The starting design is a 126-residue nanobody that rests its CDR2 and CDR3 loops against a helix and a neighboring strand of the target, a polymerase nucleotidyl transferase domain-containing protein from Geomicrobium sp. JCM 19037. The structures, and every verdict on whether a change helps, harms or maintains binding, come from computation rather than measurement.

Target sequence: METLMEVAKAIADTYDTHLPYAELLLVGGSVARGRADEDSDLELNVLWKNPPSDDDRLKPIGVHKGTLLEFYPFEENEWSESYEINGLKIEMSHYLTEYAMQTIEDVLVQYDPAIDKQWLISSIQDGIALGNEEWFHHLQQRVMCYPEVEKRDDRPF

Starting nanobody: QVQLQESGGGLVQAGGSLRLSCAASGSIPKFFIMGWYRQAPGKEREFVAGILTYDVTVYADSVKGRFTISRDNAKNTVYLQMNSLKPEDTAVYYCAVSKDYKGALRFRNSDAYDYWGQGTQVTVSS

Co-folded model of the target and the binder:
């Protein structure tokens, strides 16, 4: 039986092998927070240098012989899909790296209160990178210097 | 020009199995999105299962775990293995193909498919 993290690493390897514009894959949600159990979904986030095509998003699902559950177009600065691999539900979100960097600027420098931007900041704070760990660590350190996100009573969870 | 020929329908007892085949012919130079739909008397045609690029599969909730879609790209044939059949599965089953990839969003919408077979009857007795 594979752990959720082992499945995440297998998916990350597929991205590294086949999808060169995918710059970073982050494990999020309950797995990243250390609260996952056997019924937890695997939440993954991918940052892209250039917009992913539908083929880019479908290819990892095919490699892992997955069954597609939902598949959404670009809206609200995100592509997203969900699928199953051997009964494990994967929730995948895709962003442009450029958008993630702009969101950090908007929240940390411009104090933009938008809730979707706050959630992205929280995902970076809590995320576990699979690949490019040194780059992500520097990014994460910058975001960790924004203490109001972690201490605010109005955080969505 | 794509022509679709379904086969494998018939009468079966509840709990039984059937395997449907849909052979596509004509000039099919690329992977198509292929799907199975069904229509019971007095009901609208509903999505059953689909197979997308890279053989990504998708199922309606009502058949997940009981039905398996697969394809043989060399033969341009898609299969629907139907196990644990119920009387509620009684319908005419249609194979459908999109000649162009129109995005994965639309695989459940019948208007995403350009070519349809004539249908094969599946009847599940109680």
């Amino acid at each position: 039986m594979e752990t959720l993290m082992e499945v995440a690493k297998a998916i990350a390897d597929t991205y590294d092998t086949h999808l060169p514009y995918a710059e970073l894959l982050l494990v999020g949600g309950s797995v990243a927070r250390g609260r996952a159990d056997e019924d937890s979904d695997l939440e993954l986030n991918v940052l892209w240098k250039n917009p992913p095509s539908d083929d880019d998003r479908l290819k990892p699902i095919g490699v892992h012989k997955g069954t597609l559950l939902e598949f959404y177009p670009f809206e609200e600065n995100e592509w997203s899909e969900s699928y199953e691999i051997n009964g494990l539900k994967i929730e995948m979100s895709h962003y442009l790296t450029e958008y993630a960097m702009q969101t950090i600027e908007d929240v940390l420098v411009q104090y933009d209160p938008a809730i979707d931007k706050q959630w992205l900041i929280s995902s970076i704070q809590d995320g576990i990178a699979l690949g490019n760990e040194e780059w992500f660590h520097h990014l994460q350190q910058r975001v960790m210097c924004y203490p109001e996100v972690e201490k605010r009573d109005d955080r969505p969870f | 020009q794509v022509q679709l020929q379904e086969s494998g329908g018939g009468l079966v007892q509840a709990g039984g199995s059937l395997r449907l085949s849909c052979a596509a012919s004509g000039s099919i130079p690329k992977f198509f999105i292929m799907g199975w739909y069904r229509q019971a008397p007095g009901k609208e045609r509903e999505f059953v299962a689909g197979i997308l690029t890279y053989d990504v599969t998708v199922y309606a909730d009502s058949v997940k775990g009981r039905f398996t879609i697969s394809r043989d790209n060399a033969k341009n044939t898609v299969y629907l293995q139907m196990n644990s059949l119920k009387p509620e599965d009684t319908a005419v089953y249609y194979c459908a193909v999109s000649k162009d990839y129109k995005g994965a969003l639309r695989f459940r919408n019948s208007d995403a498919y350009d070519y349809w077979g004539q249908g094969t009857q599946v009847t599940v007795s109680s």

Numbering is sequential along each chain and follows no antibody scheme. In CDR2, Tyr54 and Val56 lie against the target's helix, while Thr57 makes a main-chain hydrogen bond with target Leu68 in the strand. CDR3 covers target Leu68 and Phe71 through Pro73, and framework Lys64 forms a salt bridge with target Glu84. Each mutant is built on, and compared with, the best design so far, called the incumbent.

The first mutant combines Y54W and L105M. Binder Tyr54 lies against target Asp55, Leu58 and Lys59, and binder Leu105 against target Phe71, Tyr72 and Pro73. Predicted affinity is essentially unchanged, so the starting design stays. Tryptophan keeps the helix contacts and adds a hydrogen bond to target Asp55, whereas methionine retains only target Phe71; gain and loss may cancel.

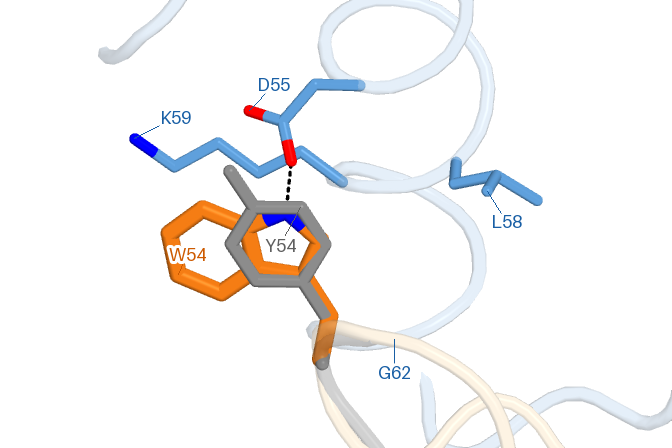
Y54W beside target Asp55, Leu58 and Lys59, with the old side chain gray, the new one orange and target residues blue. Only one of the repeated predictions is pictured each time, with dashes for its possible hydrogen bonds; only those that persist from model to model count as bonds in the text.

The next mutant carries V56Y, at a valine resting on target Ile61, and G103K, at a glycine grazing target Asp54. It is strongly disfavored by the calculation and discarded. No reliable pose emerges, so there are no new contacts to read, but either larger side chain might crowd the interface.

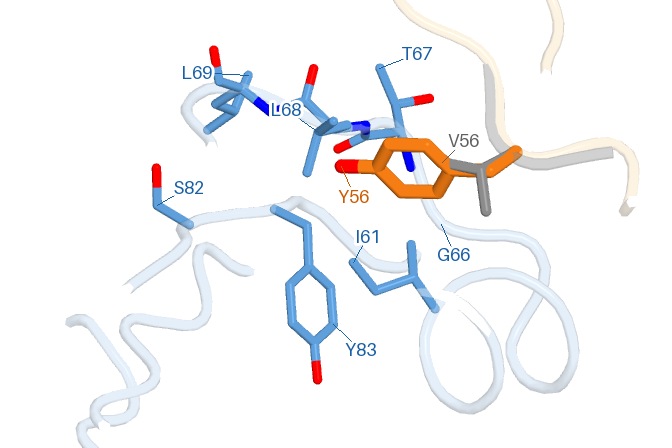
V56Y, with the mutant laid onto the earlier design's pose, near target Ile61, Thr67 and Leu68.

Y54F removes the hydroxyl from the ring on target Asp55, Leu58 and Lys59, while A104L enlarges a side chain touching target Phe71. Predicted affinity increases, and this mutant becomes the incumbent. Binder Phe54 keeps the helix contacts, suggesting that the hydroxyl is dispensable. However, binder Leu104 only brushes target Phe71, and binder Leu105 and Phe107 lose their packing on target Phe71 and Leu68, respectively. The contacts do not explain the gain.

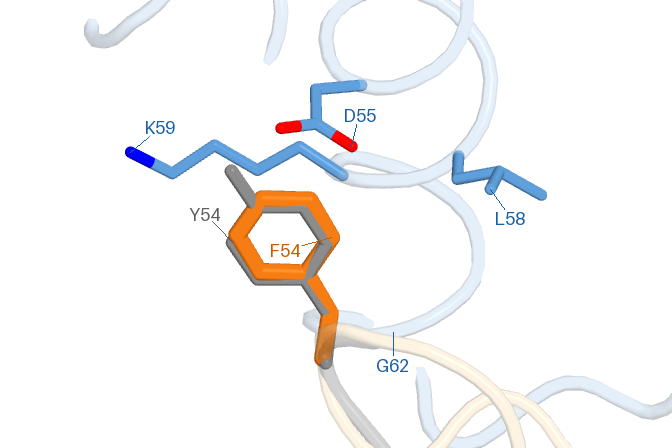
Y54F beside target Asp55, Leu58 and Lys59.

F54G, Y101R and K102P are then made together. Binder Phe54 covers the helix, Tyr101 touches target Asp54, and Lys102 has no lasting partner. The result is a far poorer predicted binder and is dropped. It cannot be placed on the target with confidence. Glycine removes the ring's packing surface and proline restricts the CDR3 backbone, and either could be responsible.

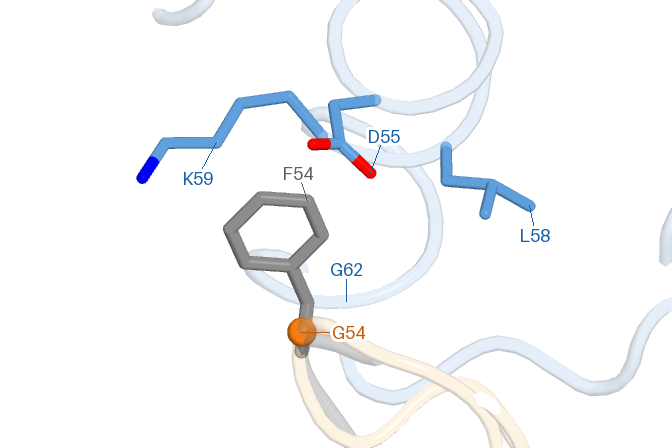
F54G with target Asp55, Leu58, Lys59 and Gly62.

In the T53H and L105Y mutant, the outgoing threonine only skims target Asp55 and Leu58, and the leucine by now has no persistent contact. The calculation favors the pair, and both are carried forward. Binder His53 hydrogen-bonds to target Asp55, while binder Tyr105 hydrogen-bonds to target Asp54 and lies against target Phe71, Tyr72 and Pro73. Donors suit the acidic helix and a ring suits the aromatic and proline surface, so both replacements may contribute.

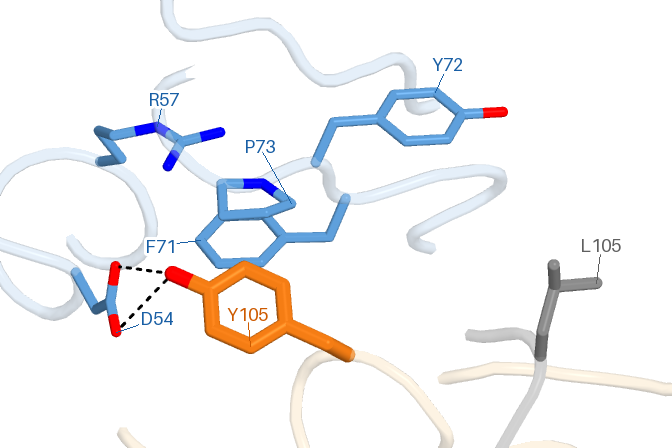
L105Y, with the old binder laid onto the new pose, near target Asp54, Phe71, Tyr72 and Pro73.

I28T, V58A and Y101R span all three binder loops. Ile28 makes no regular contact, Val58 rests on target Leu68, and Tyr101 touches target Asp54 and hydrogen-bonds to target Asp55. This mutant is expected to be a stronger binder and takes over as incumbent. Binder Arg101 forms a salt bridge with target Asp54, Thr28 remains unengaged, and Ala58 only grazes the strand, while binder Thr57 loses its hydrogen bond to target Thr67. Charge pairing plausibly outweighs the losses, although its effect is not isolated.

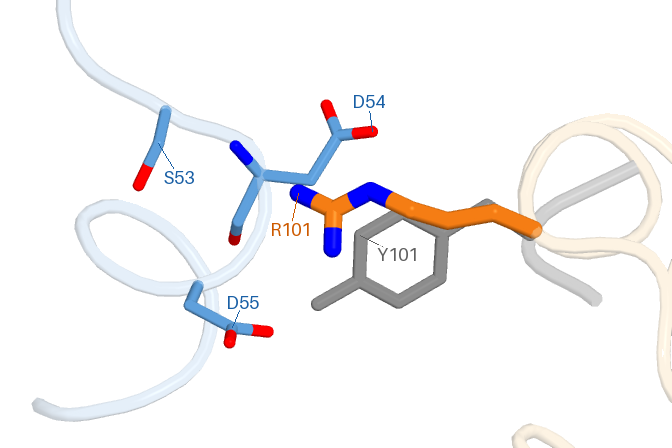
Y101R beside target Ser53, Asp54 and Asp55.

F54H changes the ring on target Asp55, Leu58 and Lys59, and T57S trims the residue paired with the backbone of target Leu68. Predicted affinity decreases, and neither is kept. Serine preserves the backbone bond, but histidine loses contact with target Asp55. A smaller, more polar ring probably covers the helix less well.

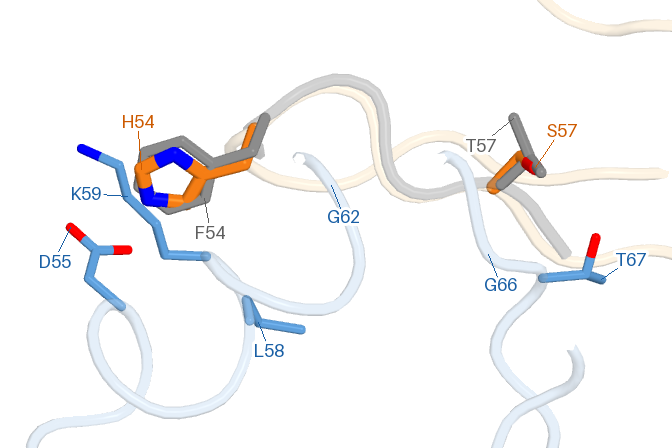
F54H and T57S with target Asp55, Leu58, Lys59 and Thr67.

H53I and T57I put isoleucine in place of the histidine bonded to target Asp55 and the threonine paired with target Leu68. The calculation is indifferent, leaving the incumbent in place. Binder Ile53 trades the hydrogen bond for packing against target Leu58, perhaps an even exchange. Binder Ile57 keeps the backbone bond, which does not involve its side chain.

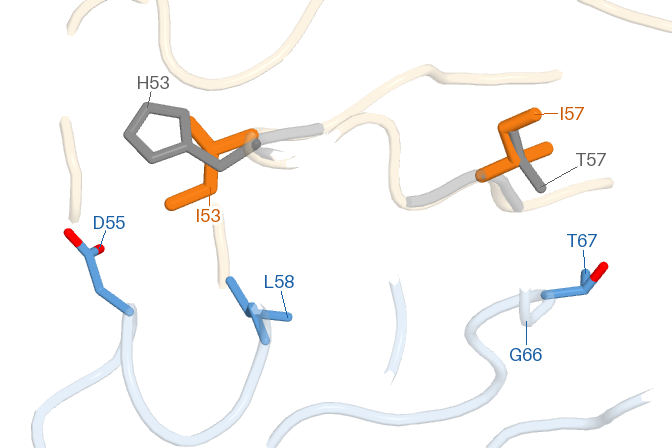
T57I and H53I near target Asp55, Leu58, Gly66 and Thr67.

Y59W replaces a tyrosine lying on target Thr67, and Y105P the one spanning target Asp54 and Phe71 through Pro73. A weaker binder is expected, and the incumbent stands. Tryptophan still meets target Thr67, but proline reaches only target Pro73, and the salt bridge from binder Arg101 disappears. Reduced CDR3 contact is the likelier cause.

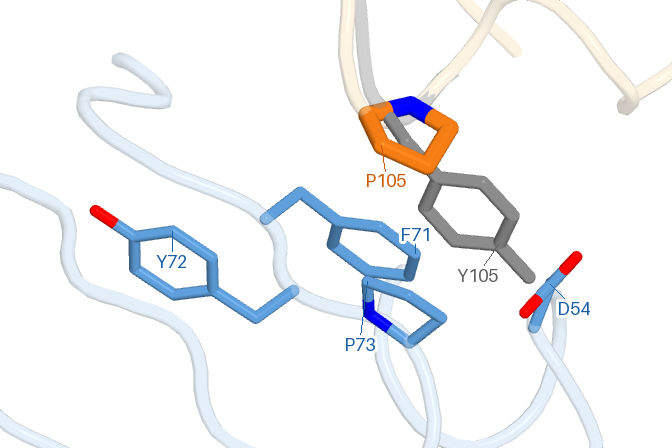
Y105P beside target Asp54, Phe71, Tyr72 and Pro73.

F54W and V56L both enlarge binder residues on the helix, where Phe54 touches target Asp55, Leu58 and Lys59 and Val56 touches target Leu58 and Ile61. Predicted affinity falls sharply, and the pair is rejected. Tryptophan makes only glancing contact, leucine keeps just target Ile61, and binder His53 and Arg101 lose their bonds to the target's aspartates. Because tryptophan is tolerated in the first mutant, the fault may lie with the leucine or with the combined bulk in this altered loop.

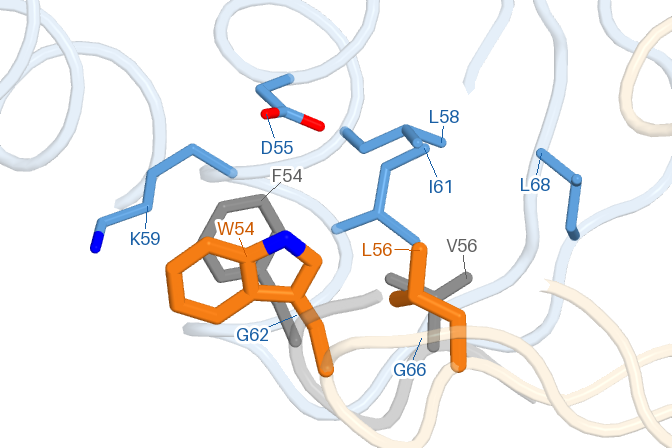
V56L and F54W with target Asp55, Leu58, Lys59 and Ile61.

Y105R and F107L exchange two CDR3 rings, the first on target Asp54 and Phe71 through Pro73, the second on target Leu68. The calculation heavily disfavors this mutant, which is set aside. Arginine touches only target Pro73, forming no salt bridge, and leucine scarcely reaches target Leu68. Neither seems to reproduce the broad face of a ring.

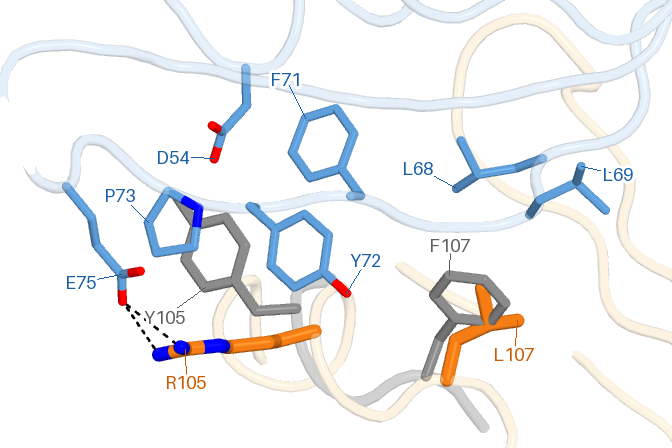
Y105R and F107L near target Asp54, Leu68, Phe71 and Pro73.

H53I returns alongside K102A, replacing the histidine bonded to target Asp55 and a lysine without a stable partner. Predicted affinity holds level, and the incumbent is retained. Isoleucine again settles on target Leu58. Binder Arg101 loses its salt bridge while Thr57 regains its hydrogen bond to target Thr67, suggesting that other contacts can compensate for that charge pair.

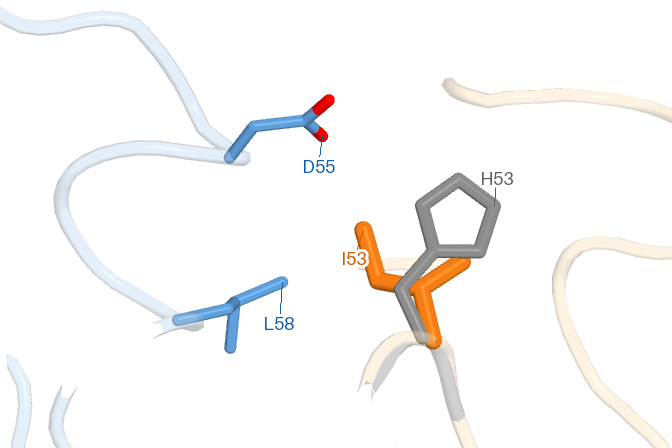
H53I beside target Asp55 and Leu58.

T57N alters the residue paired with target Leu68, and Y105F takes the hydroxyl from the tyrosine hydrogen-bonded to target Asp54. The mutant is a comparable predicted binder and does not displace the incumbent. Asparagine keeps the backbone bond and adds a hydrogen bond to target Thr67. Phenylalanine loses target Asp54 but still covers Phe71, Tyr72 and Pro73. The ring thus appears more important than its hydroxyl, although the asparagine could be masking a loss.

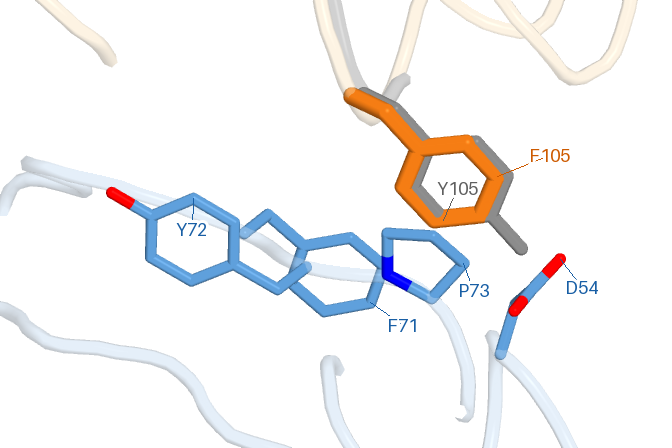
Y105F with target Asp54, Phe71, Tyr72 and Pro73.

Y105N and R108N replace the tyrosine on that same patch and an arginine that hydrogen-bonds to the backbone of target Leu68 and Leu69. Binding is expected to be much weaker, so neither is adopted. Binder Asn105 meets only target Pro73, and Asn108 has no sustained contact. Asparagine is probably too short for either role.

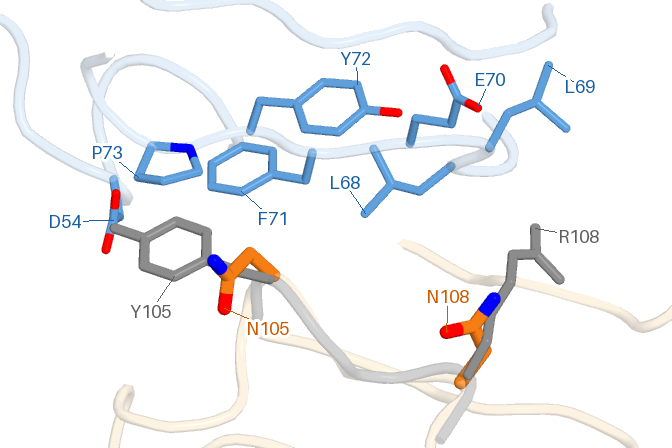
Y105N and R108N near target Leu68, Leu69, Phe71 and Pro73.

F54T and T57Q revisit the ring on the target's helix and the threonine paired with target Leu68. This is a poorer predicted binder, and the incumbent remains. Glutamine maintains the backbone bond, but binder Thr54 only brushes target Asp55 and Leu58. New contacts elsewhere, including a salt bridge from binder Arg108 to target Glu70, apparently cannot make up for the ring.

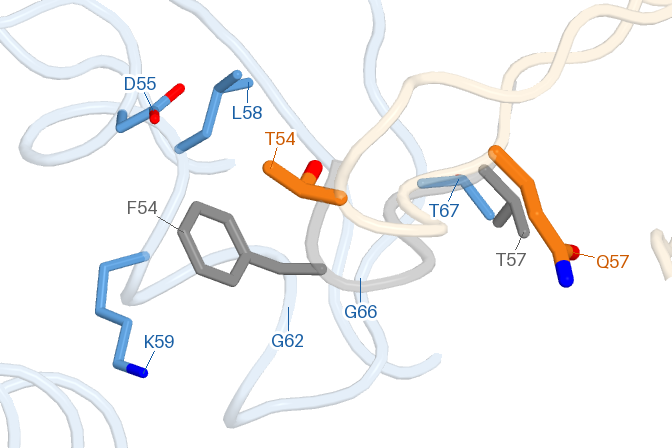
F54T and T57Q with target Asp55, Leu58, Lys59 and Thr67.

Y105T shortens the residue spanning target Asp54 and Phe71 through Pro73, while F107Y adds a hydroxyl to the ring on target Leu68. Predicted affinity decreases greatly, and the mutant is not kept. Binder Tyr107 stays on target Leu68, but Thr105 loses target Asp54 and Tyr72. Binder Arg101 also gives up its salt bridge, and Arg108 its bond to target Leu69, so removing the ring may unsettle the wider loop.

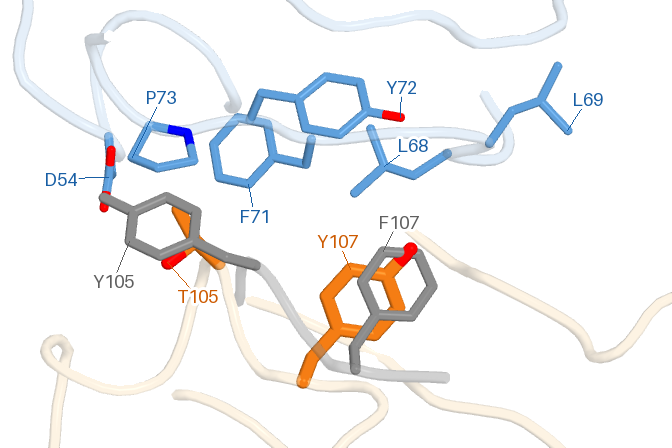
Y105T and F107Y beside target Asp54, Leu68, Phe71, Tyr72 and Pro73.

The best design overall carries I28T, T53H, Y54F, V58A, Y101R, A104L and L105Y. It is a far better predicted binder than the starting nanobody, and its interface is modelled with confidence.

Final sequence: QVQLQESGGGLVQAGGSLRLSCAASGSTPKFFIMGWYRQAPGKEREFVAGILHFDVTAYADSVKGRFTISRDNAKNTVYLQMNSLKPEDTAVYYCAVSKDRKGLYRFRNSDAYDYWGQGTQVTVSS

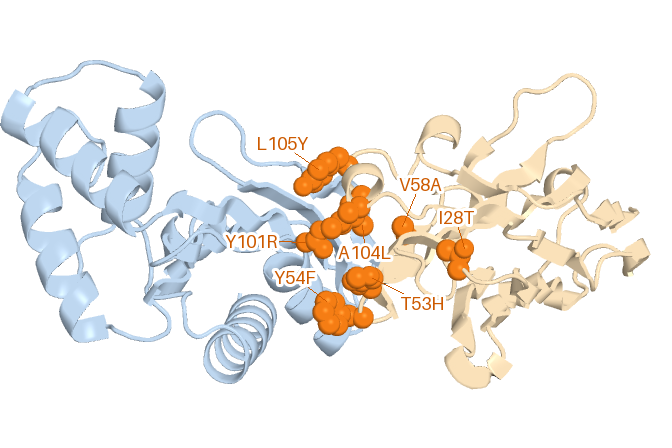
The final complex, with the target pale blue, the binder pale orange and side chains that differ from the start as orange spheres.

Against this target, the predictions favor two aromatic anchors on the binder: phenylalanine at 54, on the helix around target Leu58, and tyrosine or phenylalanine at 105, over target Phe71 through Pro73. Supporting them are a compact valine at binder position 56, a ring at 107 over target Leu68, and an arginine at 108 long enough to reach the strand's backbone. Binder Arg101 complements target Asp54, though its salt bridge appears replaceable. Binder position 53 accepts either histidine facing target Asp55 or isoleucine facing target Leu58, and position 57 bonds through its backbone and tolerates varied side chains.

Since the replacements come in groups, these assignments are inferences. With that limit, the predictions argue against small or strongly polar substitutes for either anchor, added bulk at binder position 56, and shortening the side chains at 107 and 108 that hold CDR3 against the strand.